Substitutions in a minibinder against a Cro/C1-type helix-turn-helix protein

The target was a Cro/C1-type helix-turn-helix DNA-binding protein from Paenibacillaceae.

Target sequence: MRRELGRCRLGVVLDEIGWSQQDLSDYSAVPKSVISRALSEEPDQKRKISLRDAIAITDAIYVVTGKYYHPRELYEGTLMPPSRRSEGES

Starting binder sequence: PSLREIYDILLNEGDNILDEIEEVNREIEELEAALAAGAGGAAAIEAELKRKLRRKRELLRELDETFDKIYAVMAAAQ

Backbone model:
Amino acid sequence: MRRELGRCRLGVVLDEIGWSQQDLSDYSAVPKSVISRALSEEPDQKRKISLRDAIAITDAIYVVTGKYYHPRELYEGTLMPPSRRSEGES
Amino acid sequence: PSLREIYDILLNEGDNILDEIEEVNREIEELEAALAAGAGGAAAIEAELKRKLRRKRELLRELDETFDKIYAVMAAAQ
Repeated sequence: MRRELGRCRLGVVLDEIGWSQQDLSDYSAVPKSVISRALSEEPDQKRKISLRDAIAITDAIYVVTGKYYHPRELYEGTLMPPSRRSEGES
Repeated sequence: PSLREIYDILLNEGDNILDEIEEVNREIEELEAALAAGAGGAAAIEAELKRKLRRKRELLRELDETFDKIYAVMAAAQ
């Protein structure tokens, strides 16, 4: 029953594009150890990805696969879904 | 300040905001666990949870603003 705390958004993204941690490290130049910590299920070992590294990661994914991810999508609990409804002026 | 210096400042600001979001997320998780366990003082726990959720929303707005500034700097450096 792990709904939110143990799920890293980076893992979801890697599954979608079919990349290993080593693939991501090779293409983004982000150290594999940083990627491993971001994917950790251990709460006290889990470390958030720096913004610099998040930007490097999503850039690498875009350059190689053409799929666009906003860097904020890599952070759990920070997802801001794009608005699909026009927002009234009220 | 140079574009590189502004970029580095914005990255540091964003990282600090993310640290605060991580802390608030932990506090929210603890409060939710206390409610699920049936801890006494549920009304007080719910009030605290609402305050933490409001704080988190503010941090998310600040993070979005920081991202907008970062991308503006990156575009200017092109």

Every structure and binding effect described here was a computational prediction, not a measurement.

E29V+D64W+F67D was predicted to be strongly unfavorable for binding, and no reliable complex emerged. In the parent sequence, here the starting binder, E29 on the first helix had no steady partner. On the second helix, D64 formed a salt bridge with target R72, and F67 lay against target L51, H70, P71 and R72. Losing the bridge and placing a charge on a largely nonpolar patch were both plausible costs, but could not be separated.

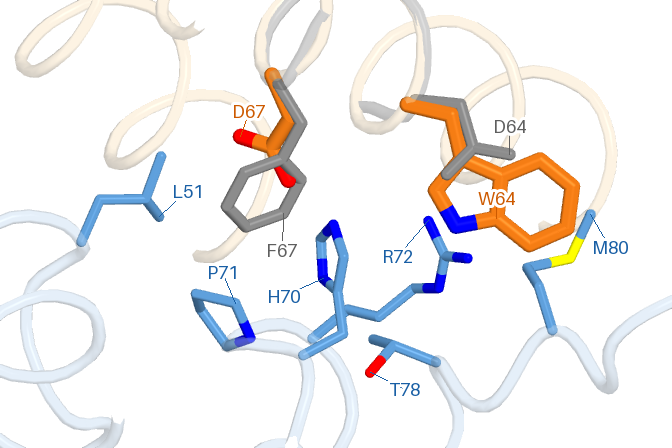
F67D and D64W laid onto the parent's pose near target L51, H70, P71 and R72, with old side chains gray, new ones orange and target residues blue. Dashes in these pictures mark polar contacts in a single prediction; the discussion ignores those that don't recur across predictions.

F67Y alone likely made the binder much looser than the parent sequence. Tyrosine kept the phenylalanine's contacts and also reached target I55, so lost contact was not the explanation. A hydroxyl is costly to bury without a hydrogen-bond partner, and this patch may have offered none.

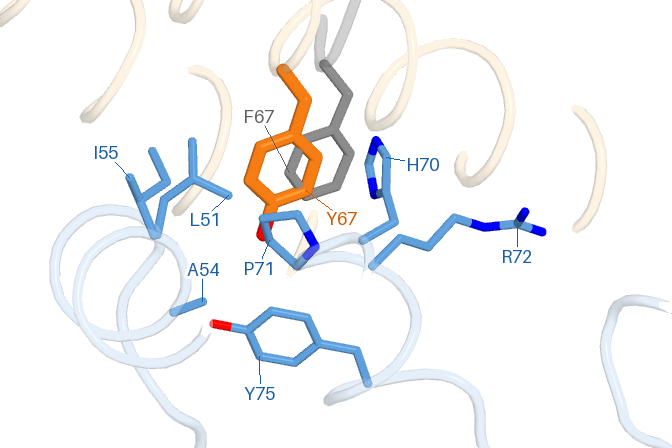
F67Y near target L51, I55, H70, P71 and R72.

Upon L18R, the modelled complex formed far less readily, with no dependable placement of the binder. L18, on the first helix, had rested against target K48, L51 and Y75. A long, positively charged side chain probably suited neither the hydrophobic neighbors nor the lysine.

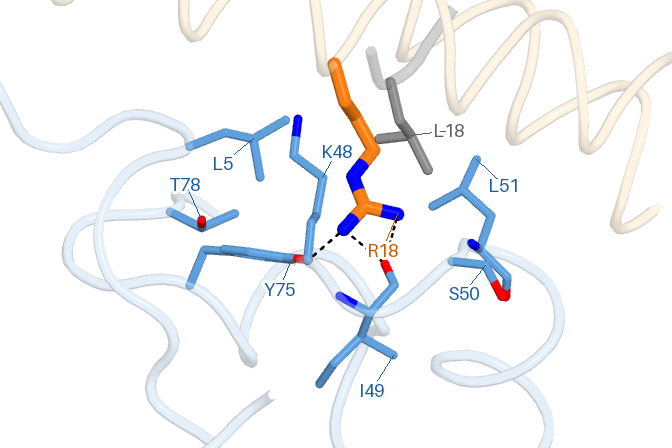
L18R near target K48, L51 and Y75.

Carrying L60F, the binder was improved in predicted binding. On the second helix, leucine had touched target T78 and M80, whereas phenylalanine met R72 and E76 in a shifted pose. Binder K56 gained a salt bridge to target E76, and binder L63 reached target L51. The benefit may have come from this reseating as much as from the ring itself. This variant became the parent sequence.

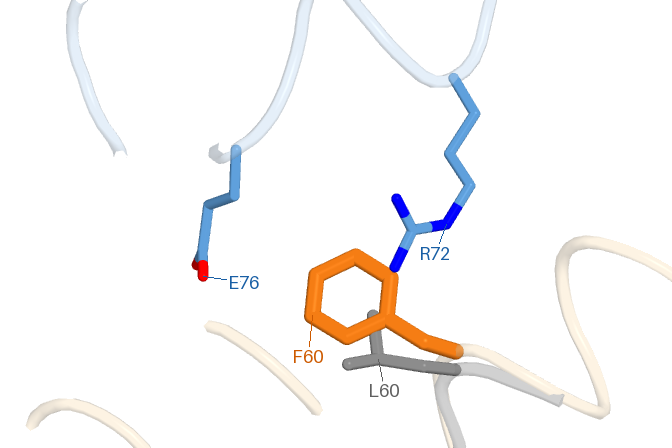
L60F near target R72 and E76, with the old binder laid onto the new pose.

The D64Y variant's computed affinity was lower than that of the parent sequence. Tyrosine lay against target R72 and M80 but could not reproduce the aspartate's salt bridge, and binder F60 lost its contact with R72. The charge pair seemed to be worth more than the added surface.

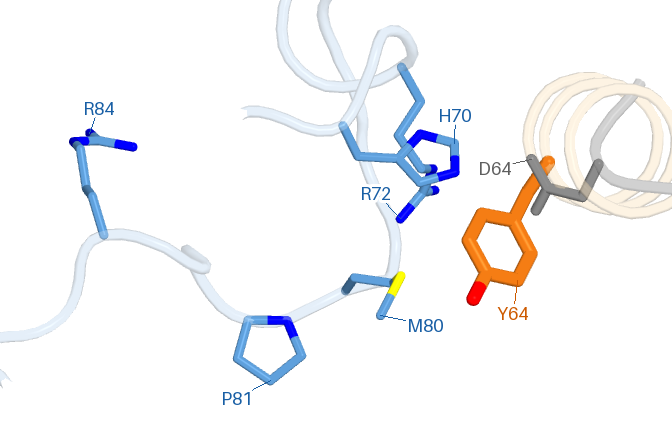
D64Y near target R72 and M80.

L11E was strongly unfavorable in the prediction. L11, on the first helix, had covered target L51 and R52. Glutamate formed a salt bridge with R52 but left L51, while binder D8 lost its own bridge to that arginine. In effect, one ion pair replaced another, apparently at the price of a valuable hydrophobic contact.

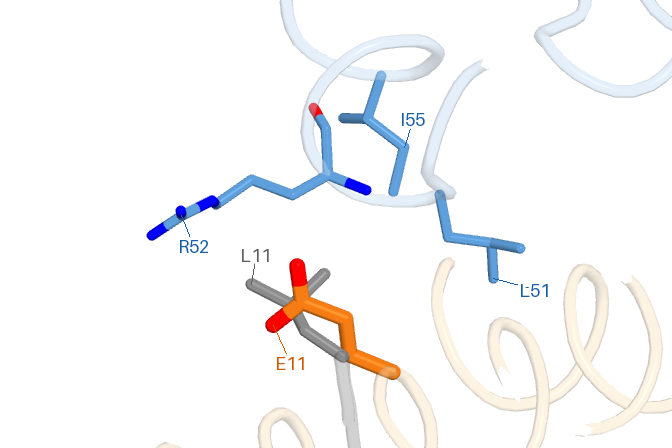
L11E near target L51, R52 and I55.

D15H+D68P+K69A was expected to give a much looser binder, and no convincing complex was found. Binder D15 had touched target S50 and hydrogen-bonded to the backbone of L51, while binder D68 and K69 had no steady partners. Histidine may have broken that bond, and proline may have disrupted the second helix, but neither was tested alone.

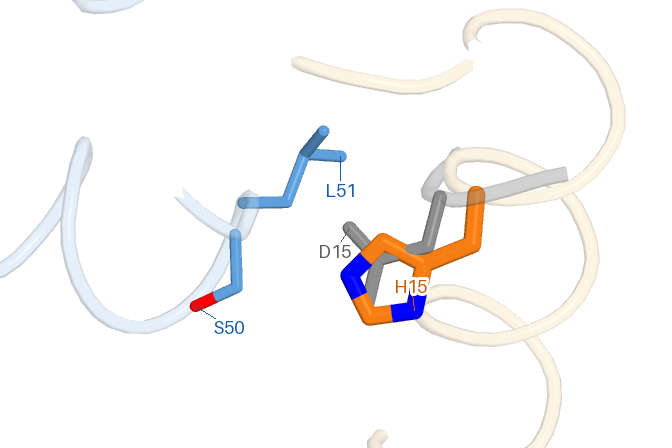
D15H laid onto the parent's pose near target S50 and L51.

Upon E32Y, the complex was predicted to form more readily. The substitution, on the first helix, removed a salt bridge to target R2, and the tyrosine found no steady partner. Nearby, binder I28 and E29 gained contact with target L5. Any benefit therefore looked indirect, and the contacts did not fully explain it. E32Y joined L60F in the parent sequence.

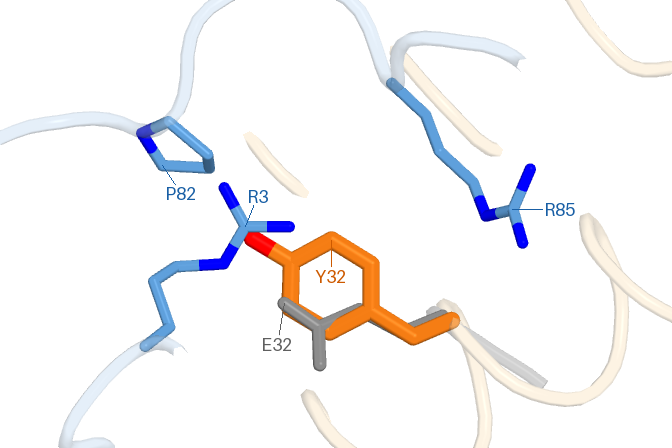
E32Y near target R3, P82 and R85, with the old binder laid onto the new pose.

Carrying Y7L+I28L+Y71F, the binder was impaired in modelled binding. Binder Y7 had only grazed target R52 and I55, and leucine made no lasting contact there. Position 28 still touched target L5, although binder E29 no longer did. On the second helix, F71 kept the tyrosine's contact with target P71 and added H70. These modest changes singled out no cause.

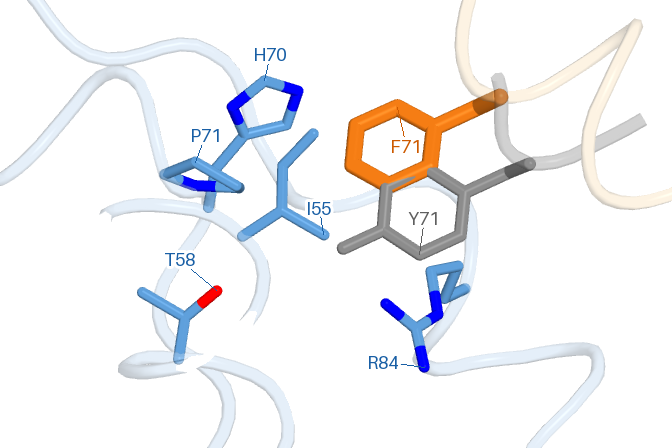
Y71F near target I55, H70 and P71.

The L53M variant's affinity was predicted to be lower than the parent's. Neither side chain at this second-helix position touched the target steadily. Elsewhere, binder N25 lost a hydrogen bond to target E76, and binder E29 left target L5. The more flexible methionine may have changed how the helices sat together, though the contacts did not establish this.

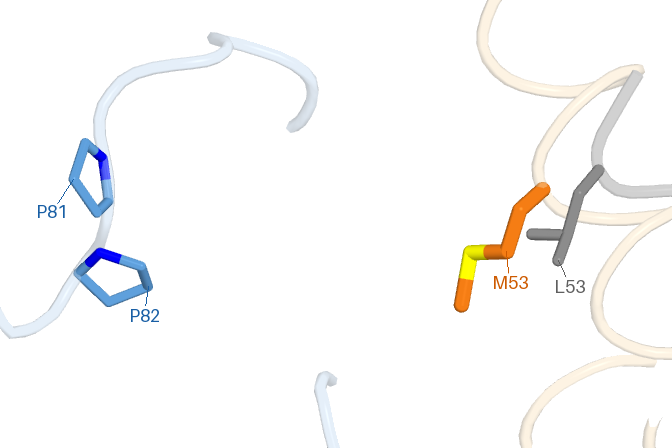
L53M near target P81 and P82.

F60I was computed to be strongly unfavorable. Isoleucine left target R72 and E76 for T78 and M80, the partners of the original leucine. Binder N25 switched its hydrogen bond from target E76 to the G77 backbone, and binder M74 gained target I55, while binder D15 and E22 lost packing with target S50 and K48, respectively. In this background, the ring seemed to support the better arrangement.

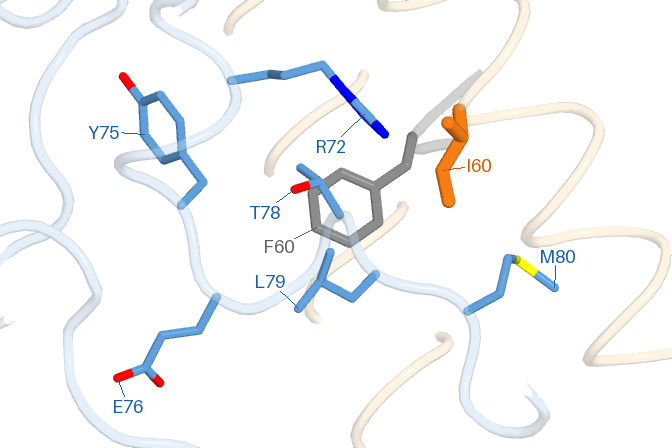
F60I near target R72, E76, T78 and M80.

D15Y+E29Q+L63A likely made the binder far looser, and left its placement unresolved. The parent sequence had used D15 at target S50 and the L51 backbone, E29 at target L5, and L63 at target L51. Tyrosine could have disrupted the backbone hydrogen bond and alanine could have left a gap, but their shares of the loss were unknown.

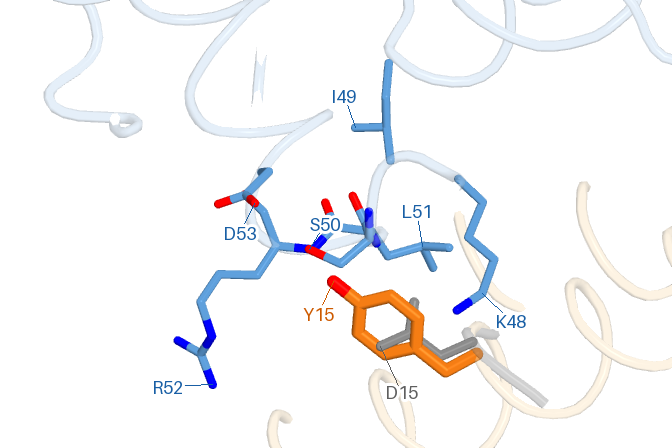
D15Y laid onto the parent's pose near target S50, L51 and R52.

Upon K56W+F60I+F67I, the modelled complex formed more readily. Binder K56, on the second helix, had paired with target E76. In a shifted pose, tryptophan instead hydrogen-bonded to the target's G77 backbone and spread across T78, L79, M80 and P81. Binder I60 touched target R72 and T78, while binder I67 kept target L51, H70 and P71 but released R72 and Y75.

On the first helix, N25 traded target E76 for the G77 backbone and joined I28 against target P82, while D8 lost its bridge to target R52 and D15 its contact with target S50. Tryptophan's broad, largely nonpolar face plausibly suited the target loop, but no variant isolated its contribution. F60I had fared badly alone, so its companions either offset its cost or changed what the position needed. All three substitutions entered the parent sequence.

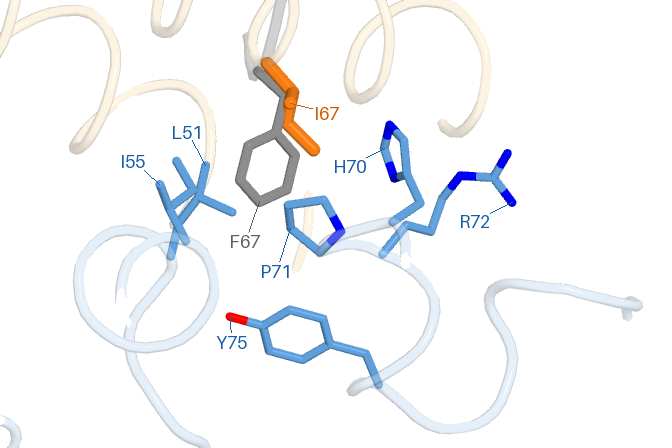
F67I near target L51, H70, P71 and R72.

Carrying L11W, the binder was severely impaired in predicted binding. Tryptophan touched target R52 but lost L51, and renewed contact between binder D15 and target S50 did not compensate. Glutamate here had also lost L51, suggesting that leucine's fit against that residue mattered more than size or charge.

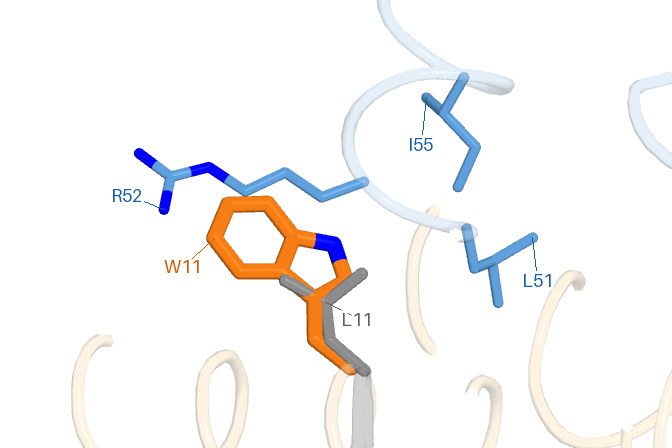
L11W near target L51, R52 and I55.

The I67H variant's expected affinity fell below that of the parent sequence. Histidine kept target H70 and P71 but lost L51. Together with the tyrosine result, this suggested that the patch preferred a wholly nonpolar side chain.

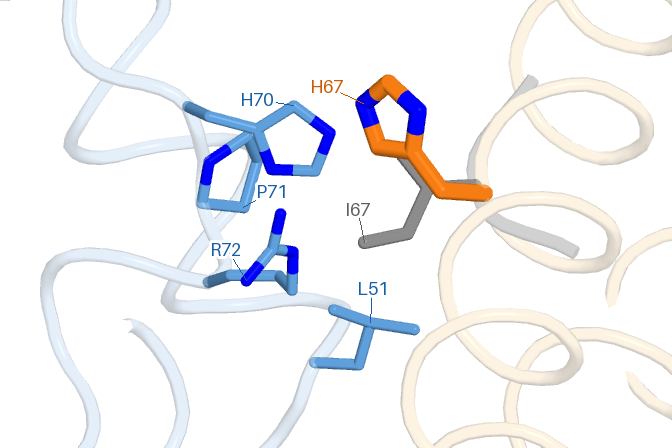
I67H near target L51, H70 and P71.

D64Q was predicted to be unfavorable. Aspartate had both lain against target R72 and formed a salt bridge with it, whereas neutral glutamine only brushed it. Binder I60 and L63 lost R72 as well. As with D64Y, the acid seemed to hold the arginine where neighboring side chains could meet it.

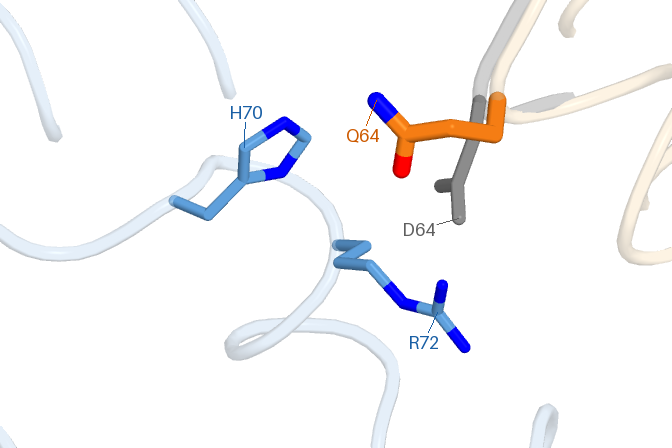
D64Q near target H70 and R72.

L18M likely loosened binding relative to the parent sequence. Leucine at this stage touched only target Y75, and methionine added L51 and L79. Binder D8 regained target R52, and binder I21 reached target L79. However, binder N25 moved its hydrogen bond from the target's G77 backbone to that of M80, and binder W56 lost both its G77 bond and its contact with T78. The longer side chain may have unsettled the loop.

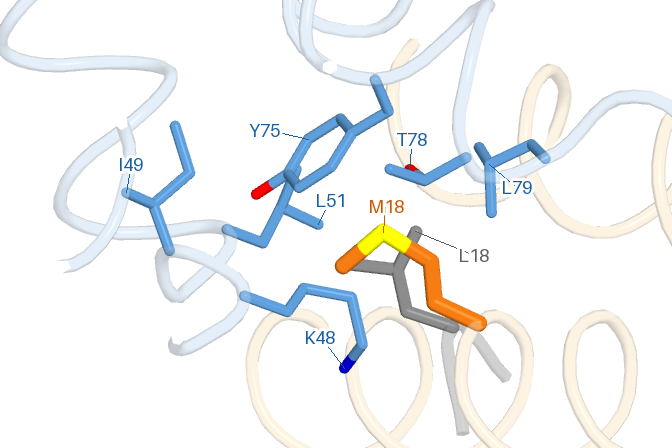
L18M near target L51, Y75, T78 and L79.

Upon E29V+E46H+L63Y, the complex was computed to form much less readily. Valine kept position 29 against target P82, but histidine removed the salt bridge between binder E46, on the second helix, and target R84. Binder Y63 added target L51 and Y75 to its contact with R72, while binder D8 and I70 gained target R52 and L51, respectively. The lost bridge or crowding by tyrosine could each have contributed.

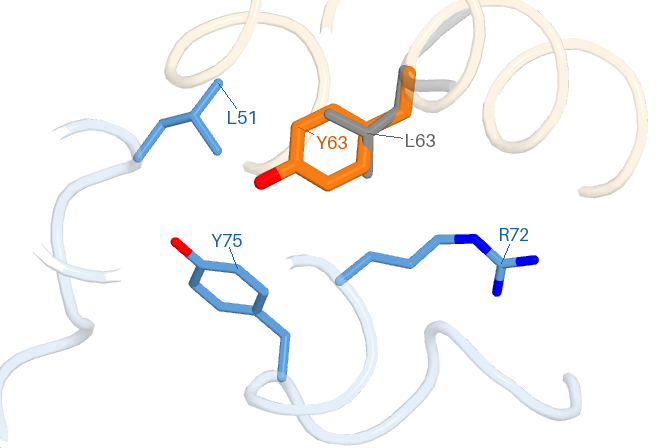
L63Y near target L51, R72 and Y75.

The L18F variant's predicted affinity was far below the parent's. Phenylalanine reached target L51 and T78 as well as Y75, and binder D8 and I70 again gained target R52 and L51. The added contacts did not explain the loss. Since arginine and methionine had also done worse, the site probably favored leucine's compact, branched shape.

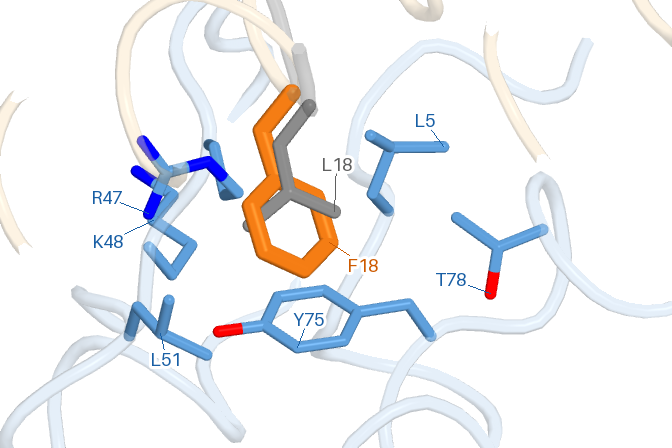
L18F near target L51, Y75 and T78.

The best design was therefore the one reached with K56W+F60I+F67I, which differed from the start by E32Y+K56W+L60I+F67I. It had a confidently modelled interface and was predicted to bind far better than the starting binder.

Final binder sequence: PSLREIYDILLNEGDNILDEIEEVNREIEELYAALAAGAGGAAAIEAELKRKLRRWRELIRELDETIDKIYAVMAAAQ

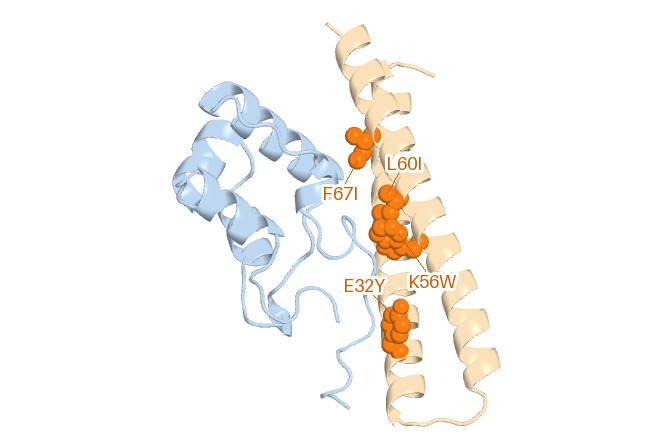
The final complex, with the target pale blue, the binder pale orange and the side chains that differ from the start as orange spheres.

The predictions favored well-fitted nonpolar side chains around target L51, P71 and Y75: leucine at binder positions 11 and 18, and a residue without polar groups, such as isoleucine, at 67. They also favored an acid at binder position 64 to pair with target R72. The best design retained binder D15 at the target's L51 backbone, binder D19 at target K48 and binder E46 at target R84, although none was tested alone.

Along the target loop from G77 to R84, the favored arrangement had binder W56 spread over the loop, W56 and N25 hydrogen-bonded to the G77 backbone, and binder L53 against P81. Binder Y32, initially without a partner, ended up against target S83 and R84. Binder position 60 depended on context, with phenylalanine preferred earlier and isoleucine succeeding only alongside W56 and I67.

The predictions argued against charged or bulkier residues at binder positions 11 and 18, methionine at 18 or 53, polar groups at 67, and neutral replacements at 64. Extra contacts were a poor guide on their own, since several variants touched more of the target and were still predicted to bind less well.